# Designing an antibody Fv against a RelE/ParE family toxin

The target is a type II toxin-antitoxin system RelE/ParE family toxin from Parabacteroides.

Target sequence (residues unprefixed): MYTVHWEIEALTIMKQIFDWYFVEMGSKAANKFRNGIIKAVNTLEVCPTIGKIEPLLVHRSKCYRSFAEHSNHKIIYFVENDIVHIVYIWDNRQSLSKMNILVK

Starting Fv (heavy chain H: and light chain L:, each numbered sequentially): VH: QVHLVQSGSELKKPGASVKVSCKASGYTFTDYIMKWVRQAPGQGLEWMGWINAKTGKLAYAQGFTGRFVFSLDTSVDTAFLEISSLKTEDTGIYYCATDELQIRGGGHLDFSALLVWGRGTLVTVSS VL: QSVLTQPPSASGTPGQSVNISCSGSSSIIRDNEVYWYQQLPGTAPKLLIYRDNKRPSGVPDRFSGSKSDTSASLAISGLRSEDEADYYCATDYSKEIPLLFGGGTKLTVL

Modelled complex:
Amino acid sequence: MYTVHWEIEALTIMKQIFDWYFVEMGSKAANKFRNGIIKAVNTLEVCPTIGKIEPLLVHRSKCYRSFAEHSNHKIIYFVENDIVHIVYIWDNRQSLSKMNILVK
Amino acid sequence: QVHLVQSGSELKKPGASVKVSCKASGYTFTDYIMKWVRQAPGQGLEWMGWINAKTGKLAYAQGFTGRFVFSLDTSVDTAFLEISSLKTEDTGIYYCATDELQIRGGGHLDFSALLVWGRGTLVTVSS
Amino acid sequence: QSVLTQPPSASGTPGQSVNISCSGSSSIIRDNEVYWYQQLPGTAPKLLIYRDNKRPSGVPDRFSGSKSDTSASLAISGLRSEDEADYYCATDYSKEIPLLFGGGTKLTVL
């Protein structure tokens, strides 16, 4: 079982997306988004190789992966020293050209 | 840690106005939505509405769409509730509250409604 | 009349277990997330339970939540005198009322 570490930026983005759903669609939609992310992270805790290597980030020193589970979002992460590092929550409707700018 | 500090008790006559403050610390104020909850004497908790500290967007629950106004001063990380034309039935404790992300052991995310509360501001309206 | 119905009072003795119920329609209970808040005398409410049965950090495991289609329950095991408080259930009811509270239950520890 892997340890999960949330980078501060990933927590910030998670909160921003949750609040967007809360404002635009109400608490049920926000909670559904949150529950989907929690479920996905629980899967990564057990099987972190389930996410594909992220092609737009292959030039980086870390091996970034992405994992989406039945949502409009995917989790950007890397594994190091038996730790799953959650670095970003990506909106799948966003232009892929911005990934290298937004994922630091 | 997130803290919400509310202004002190108010004693008012019917027809007056009151402005309750809620000063936030321990987080970036504009990253949060401030929520307001009323508790009349001897009564339960009642949702009043919210204001988004980032955008100024807001919503009021039914029954709070007239004399109740939420506002912000982001320069001092403070949310306000103003009640005009006070009535005796406005007597109660007014809470500000917000959500917070917490990470439990094992990296489990705790993100739940109204994790952080102010201590409340008692507003008493009597003749 | 409250959409979420709680008994107005409950009681127990130190060391006992008690359950506090919260009743509503299936569209209110089954279809929504249930929260529980504790309000100690003279203090602000404190979140005890979210997502039906999860505890925030710092809430002891003697507090537990469960639900069925039309009822939610807060169980408190190993009652202590400091558990004497008002307890409110709540649900993520609608966009207009993102958190709808029950009427509250006053728990007395004898």
């Amino acid at each position: 079982m892997y340890t999960v570490h949330w980078e501060i930026e990933a927590l910030t983005i998670m909160k921003q997306i949750f609040d967007w759903y809360f404002v635009e669609m109400g608490s049920k939609a926000a909670n559904k988004f949150r529950n989907g992310i929690i479920k996905a992270v629980n899967t990564l805790e057990v099987c972190p190789t389930i996410g594909k290597i992220e092609p737009l980030l292959v030039h980086r020193s870390k091996c970034y992966r992405s994992f989406a589970e039945h949502s409009n979002h995917k989790i950007i992460y890397f594994v190091e020293n038996d730790i799953v590092h959650i670095v970003y929550i990506w909106d799948n409707r966003q232009s892929l050209s911005k990934m290298n700018i937004l994922v630091k | 840690q997130v803290h919400l500090v509310q202004s002190g008790s108010e004693l008012k006559k019917p027809g007056a106005s009151v402005k309750v403050s809620c000063k936030a610390s321990g987080y970036t104020f504009t990253d949060y939505i401030m929520k307001w909850v009323r508790q009349a004497p001897g009564q339960g908790l009642e949702w009043m509405g919210w204001i988004n500290a980032k955008t100024g967007k807001l919503a009021y629950a039914q029954g709070f769409t007239g004399r109740f106004v939420f506002s912000l001063d982001t320069s001092v990380d403070t949310a306000f509730l103003e009640i005009s034309s006070l009535k005796t039935e406005d007597t109660g404790i007014y809470y500000c509250a917000t959500d917070e992300l917490q990470i439990r052991g094992g990296g489990h995310l705790d993100f739940s409604a109204l994790l952080v509360w102010g201590r409340g501001t008692l507003v008493t309206v009597s003749s | 009349q409250s959409v979420l119905t709680q008994p107005p009072s409950a009681s127990g003795t130190p060391g006992q277990s008690v359950n506090i119920s919260c009743s509503g329609s299936s569209s209110i209970i089954r279809d929504n997330e249930v929260y529980w808040y504790q309000q100690l005398p003279g203090t602000a409410p404190k979140l005890l339970i979210y997502r039906d049965n999860k505890r925030p950090s710092g809430v002891p495991d003697r507090f537990s939540g469960s639900k069925s289609d039309t009822s939610a329950s807060l169980a408190i095991s190993g009652l202590r005198s400091e558990d004497e408080a008002d307890y409110y259930c709540a649900t993520d009811y609608s966009k207009e009322i993102p958190l709808l509270f029950g009427g509250g239950t006053k728990l007395t520890v004898l």

All structures and binding effects here are computed estimates that only experiments could confirm.

## The central contacts and their rim

What does H:I33G + H:F111W, in CDR-H1 and CDR-H3, do to the starting design? It ranks far lower, and the start remains the running best. H:Ile33 originally packs against Asp19 and Phe22, and H:Phe111 against Lys15, Phe18 and Arg34. The candidate has no reliable predicted pose, so its contacts are unknown. Losing the side chain beside Phe22 is a plausible cause, but the mutations are not separated.

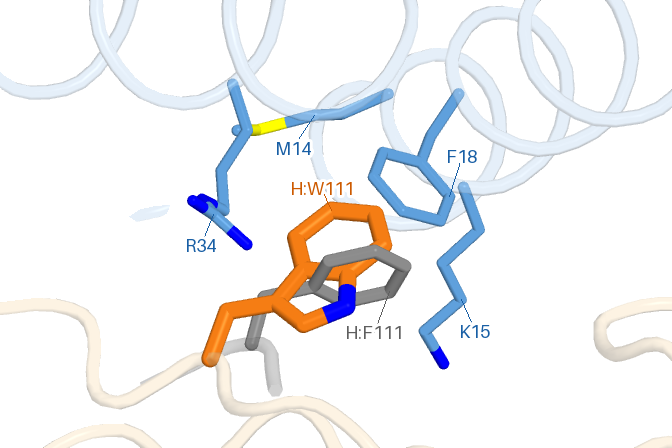
H:F111W beside Met14, Lys15, Phe18 and Arg34, with the old side chain gray, the new one orange and target residues blue. The close-ups each come from a single predicted structure, whose polar contacts are dashed; a bond that most other predictions lack is treated as absent in the text.

How does H:D99F + L:N32E fare? By the model, it is much less likely to bind, and it is dropped. H:Asp99 in CDR-H3 only grazes Lys15 and Phe18, while L:Asn32 in CDR-L1 hydrogen-bonds to Lys28. Glutamate might seem to suit that lysine, and phenylalanine might either fill space or crowd it, but the complex cannot be modelled with confidence and neither idea can be checked.

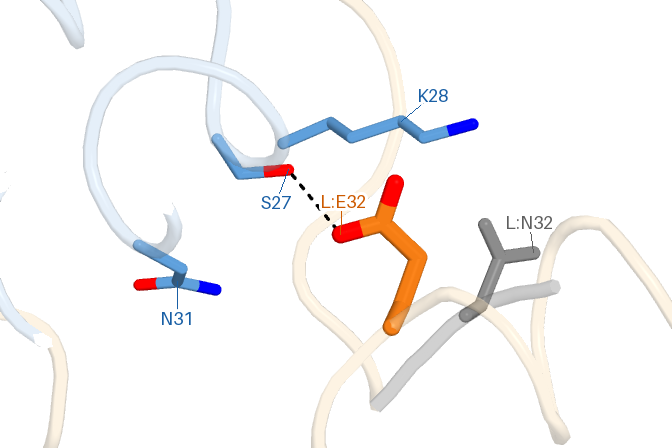
L:N32E with target Ser27, Lys28 and Asn31.

What follows from H:K54R + H:H108K, in CDR-H2 and CDR-H3? This candidate ranks higher and becomes the running best. H:His108 only brushes Asn42 and Glu45, whereas H:Lys108 forms a salt bridge with Glu45. Position H:54 stays in faint contact with Gln16, and H:Tyr32 stops packing on Lys15. A longer, reliably positive side chain reaching an acid is the likeliest explanation, though it is not tested alone.

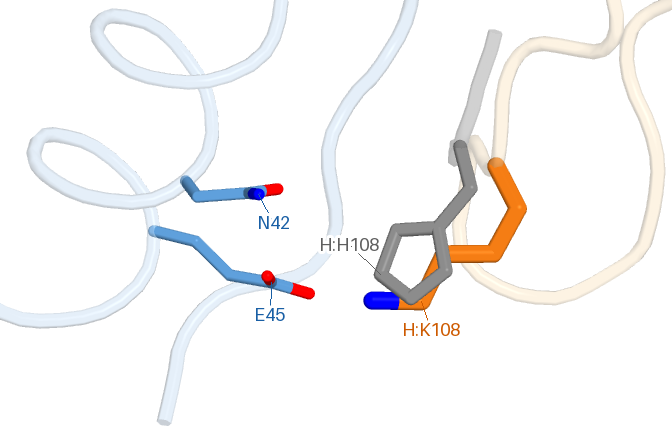
H:H108K with target Asn42 and Glu45.

Does H:I33A + H:K35R, both in CDR-H1, improve on that? No, it ranks far lower and is discarded. H:Ile33 and H:Lys35 both lie against Phe22 in the running best, and the candidate yields no trustworthy pose. Alanine offers that ring less nonpolar surface, while arginine brings a broader charged tip. Either could spoil the fit.

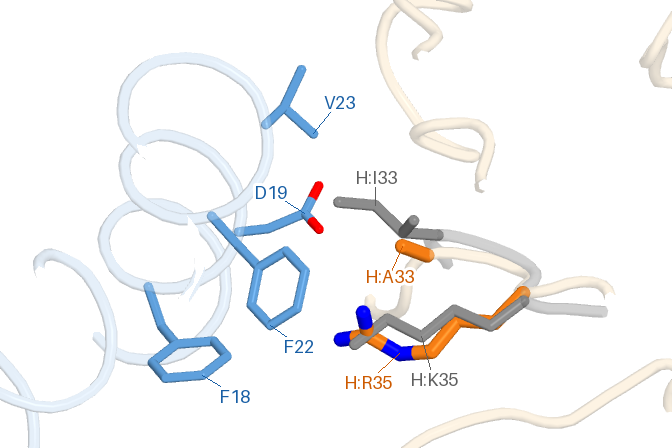
H:I33A + H:K35R with target Phe18, Asp19, Phe22 and Val23.

And H:I33F + L:R51K, in CDR-H1 and CDR-L2? The model makes it far less likely to bind, so it is not kept. H:Phe33 adds Val23 to its Asp19 and Phe22 contacts, and H:Tyr32 regains Lys15, but H:Lys35 and H:Trp47 lose their packing on Phe22. L:Lys51 keeps the hydrogen bond to Asn35 while giving up both the like-charge approach to Arg34 and the packing against it.

The larger ring may displace its neighbours from Phe22. Each replacement of H:Ile33 accompanies a large drop, which suggests a need for a medium-sized hydrophobic side chain, although each comes with a second mutation.

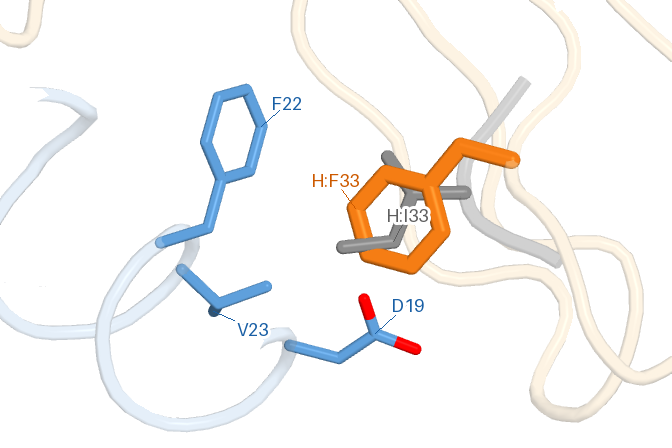
H:I33F with target Asp19, Phe22 and Val23.

## The heavy-chain loops

Where does H:Y32H + H:N52D + H:I103V, one mutation in each heavy CDR, rank? It ranks higher, and all three are carried forward. H:His32 lightly touches Lys15 and Asp19, where the tyrosine had no stable contact. H:Asp52 grazes Val23 as the asparagine did, and H:Val103 retains the isoleucine's packing on Trp6 and Leu11. A smaller branched side chain appears sufficient for that hydrophobic patch, but these small differences do not explain the gain.

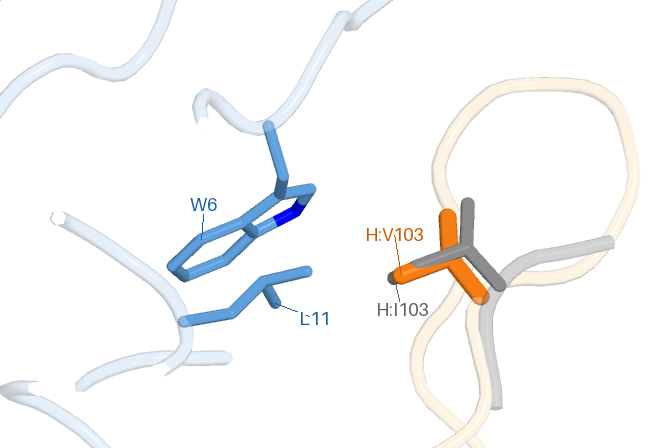
H:I103V with target Trp6 and Leu11.

What about H:S112L + H:A113T in CDR-H3? The candidate is more likely to bind, by the model, and takes over as the running best. H:Ser112 just reaches Arg34, yet neither new residue holds a target contact. Elsewhere, H:Asp52 packs on Val23 and H:Leu101 on Lys15, while two hydrogen bonds go: a backbone bond between H:Phe111 and Arg34, and one from L:Tyr35 to Asn31. The benefit may be indirect, through the shape of the loop.

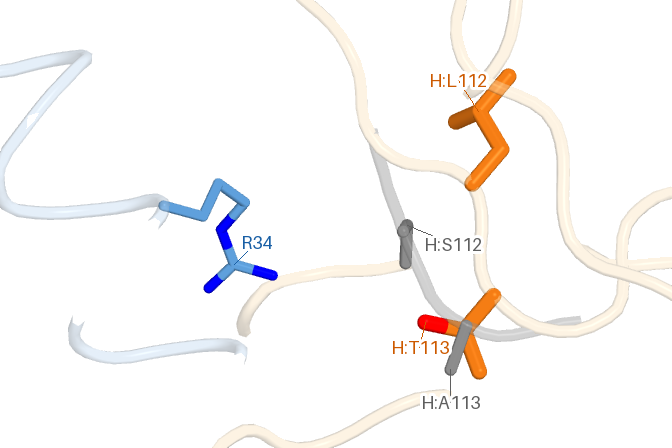
H:S112L + H:A113T with target Arg34.

Is H:D52G + H:F111Y + L:D92Q an advance? It ranks lower and is set aside. H:Gly52 loses the packing on Val23, and L:Gln92 in CDR-L3 trades a hydrogen bond to Asn31 for packing on Ser27. H:Tyr111 keeps Phe18 and Arg34, exchanges Met14 for Lys15, and hydrogen-bonds to Lys15 and Asp19.

Elsewhere, H:Asp31 and H:Arg54 engage Gln16 and H:Leu101 reaches Met14, while L:Lys95 leaves Gly26. New hydrogen bonds partly replace bonds to water, so they may not repay the lost contacts, but no single mutation can be blamed.

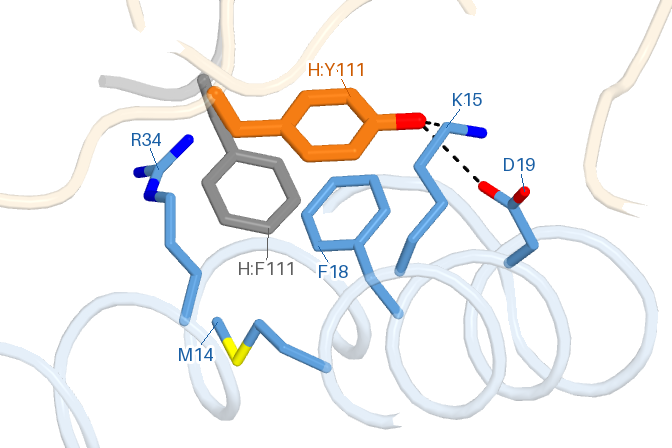
H:F111Y with target Met14, Lys15, Phe18, Asp19 and Arg34.

What happens with H:G106S + H:G107S in CDR-H3? Binding becomes less likely in the model, and both glycines stay. H:Ser106 remains peripheral, skimming Thr3 as well as Val4 and Glu45. H:Ser107 packs on Val4 but lacks the backbone hydrogen bond that H:Gly107 makes to Trp6. Glycine permits backbone angles that other residues resist, and the loop may need them to meet this target strand.

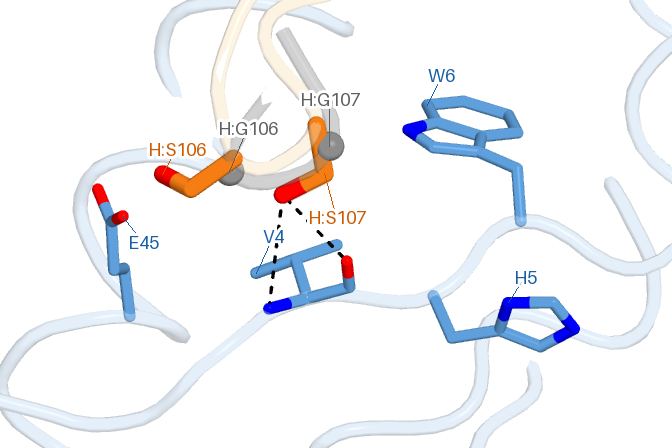
H:G106S + H:G107S with target Val4, His5, Trp6 and Glu45.

## Heavy and light loops along the target's helices

How does H:F111M + L:D31G compare? It ranks about level with the running best, which stands. H:Phe111 at this point packs on Met14, Phe18 and Arg34, whereas methionine packs on Lys15 and Phe18. In CDR-L1, L:Gly31 gains a backbone hydrogen bond to Lys28, where the aspartate had no lasting contact. A flexible hydrophobic side chain may serve beside Phe18, unless the new bond masks a loss.

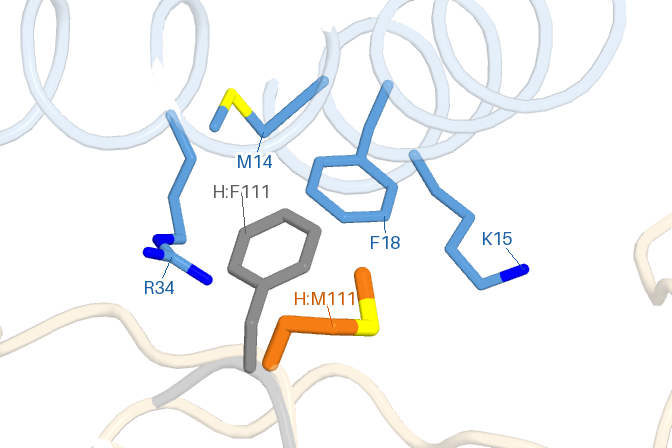
H:F111M with target Met14, Lys15, Phe18 and Arg34.

Does L:K54F + L:S94T, in CDR-L2 and CDR-L3, shift the prediction? The candidate is about as likely to bind as before and is not adopted. Position L:54 has no stable target contact with either side chain, and L:Thr94 loses only the serine's faint touch on Ser27. Even a drastic chemical change can matter little away from the target.

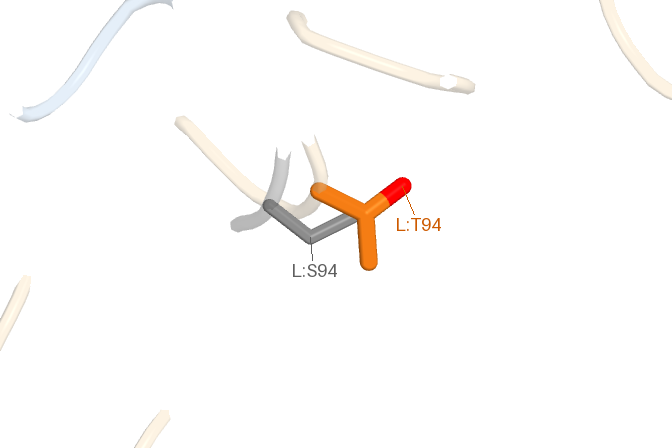
L:S94T, with no target residue near enough to draw.

What is the effect of H:T28N + H:H32Q in CDR-H1? The rank is essentially unchanged, as is the running best. Neither residue at H:28 engages the target. H:Gln32 still grazes Lys15 but no longer Asp19. These polar exchanges at the rim seem to put little at stake.

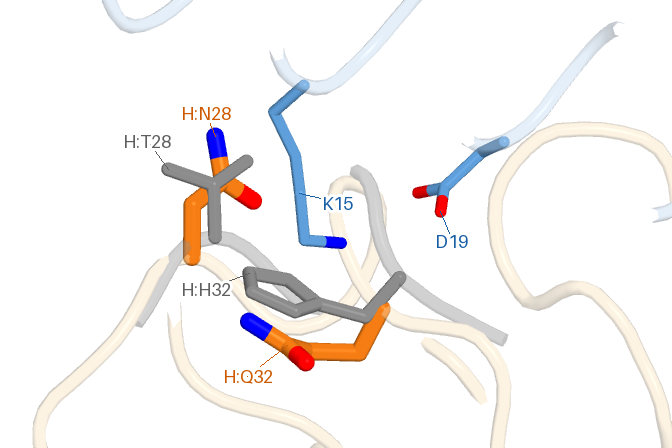
H:T28N + H:H32Q with target Lys15 and Asp19.

How does H:L109V + L:P98A, in the two CDR3 loops, turn out? It ranks lower and is left behind. H:Val109 preserves the leucine's packing on Trp6 and Met14 and adds Leu11. L:Ala98, however, loses both the proline's packing on Phe22 and its backbone hydrogen bond to Ser27. H:Asp110 gains a salt bridge to Arg34, while H:Leu101 leaves Lys15. The proline is the likelier loss, since its ring both stiffens a loop and offers nonpolar surface to Phe22.

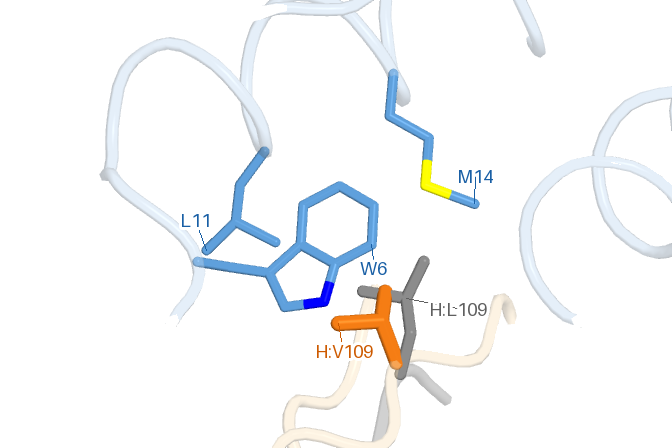
H:L109V with target Trp6, Leu11 and Met14.

What does L:S94T + L:L99I do in CDR-L3? It leaves the modelled likelihood of binding about the same and is not retained. Neither new residue settles against the target. L:Asp92 gains packing and a hydrogen bond at Ser27, and L:Lys95 packs on Glu24, but H:Lys57 leaves Val23 and L:Asn32 loses its bond to Lys28. These shifts may roughly cancel.

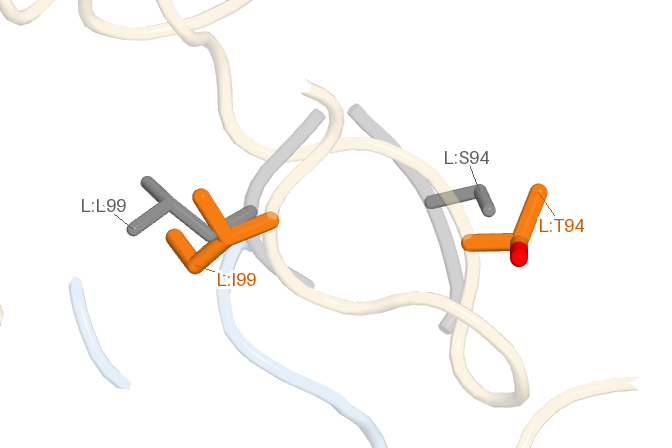
L:S94T + L:L99I, with no target residue close enough to show.

Where does H:L109T + L:N32S land? It ranks about equal, so the running best holds. The smaller, more polar H:Thr109 keeps Trp6 but loses Met14, while L:Ser32 preserves the hydrogen bond to Lys28. H:His32 now packs on Lys15, L:Asp31 makes a backbone hydrogen bond to Lys28, and L:Tyr35 bonds to Asn31 again. Leucine thus seems dispensable at H:109, at least with these gains alongside.

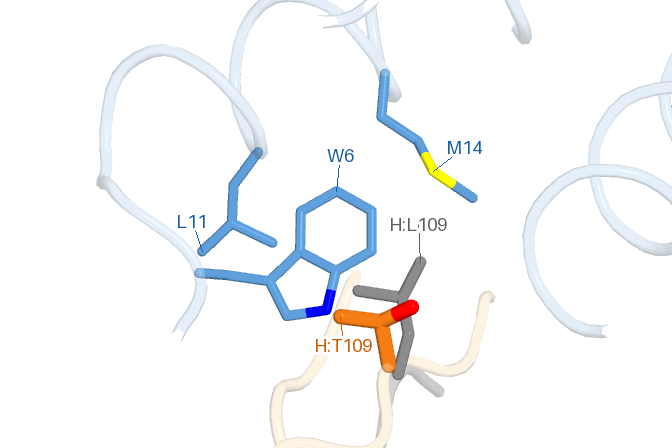
H:L109T with target Trp6, Leu11 and Met14.

What comes of H:H32F + H:F111W? The model finds binding about equally likely, and the pair is not taken up. H:Phe32 brushes Lys15 and Asp19 just as histidine does. H:Trp111 keeps Phe18 and Arg34 and swaps Met14 for Lys15, which H:Leu101 stops packing against. Tolerance of tryptophan here points to H:I33G as the cause of the first candidate's large drop, although the backgrounds differ.

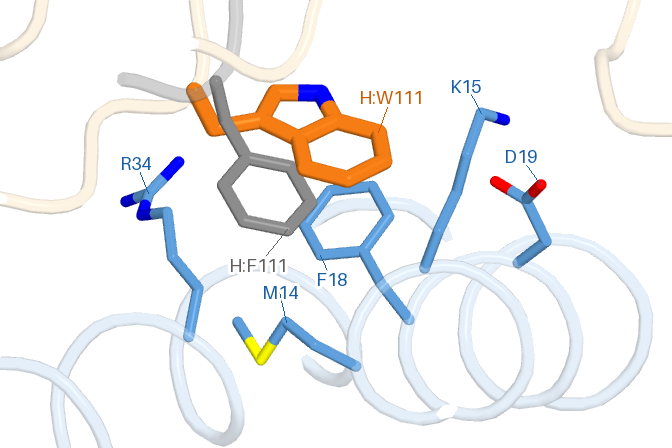
H:F111W with target Met14, Lys15, Phe18, Asp19 and Arg34.

## The interface as a whole

The overall best carries H:Y32H + H:N52D + H:K54R + H:I103V + H:H108K + H:S112L + H:A113T, with the light chain unchanged. It ranks far higher than the start, and its predicted interface is moderately confident.

Final sequence: VH: QVHLVQSGSELKKPGASVKVSCKASGYTFTDHIMKWVRQAPGQGLEWMGWIDARTGKLAYAQGFTGRFVFSLDTSVDTAFLEISSLKTEDTGIYYCATDELQVRGGGKLDFLTLLVWGRGTLVTVSS VL: QSVLTQPPSASGTPGQSVNISCSGSSSIIRDNEVYWYQQLPGTAPKLLIYRDNKRPSGVPDRFSGSKSDTSASLAISGLRSEDEADYYCATDYSKEIPLLFGGGTKLTVL

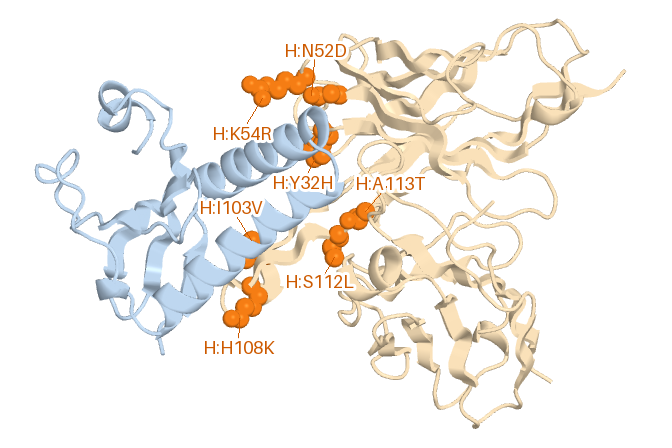
The final complex, with the target pale blue, the binder pale orange and side chains that differ from the start as orange spheres.

The predictions favor close packing around Phe22 and Val23, supplied by H:Ile33, H:Lys35, H:Trp50, H:Asp52 and L:Pro98. Along CDR-H3, they favor hydrophobic side chains at H:101, H:103 and H:109 against Trp6, Leu11, Met14 and Lys15, though H:109 appears to accept threonine. Beside Phe18, H:111 suits a large hydrophobic residue, with phenylalanine, methionine and tryptophan all appearing in similarly ranked designs.

Around these patches, the favored design pairs opposite charges: H:Lys108 with Glu45, H:Lys57 with Glu24 and L:Glu33 with Arg34. A small polar residue at L:32 bonds to Lys28, L:Asp92 bonds to Asn31, and H:Gly107 meets Trp6 through a backbone hydrogen bond.

Because the mutations come in groups, the cautions are inferences. The predictions argue against shrinking or enlarging H:Ile33, replacing the H:106 and H:107 glycines together, or removing L:Pro98. They also favor preserving the packing on Phe22 and Val23 over adding contacts elsewhere at its expense.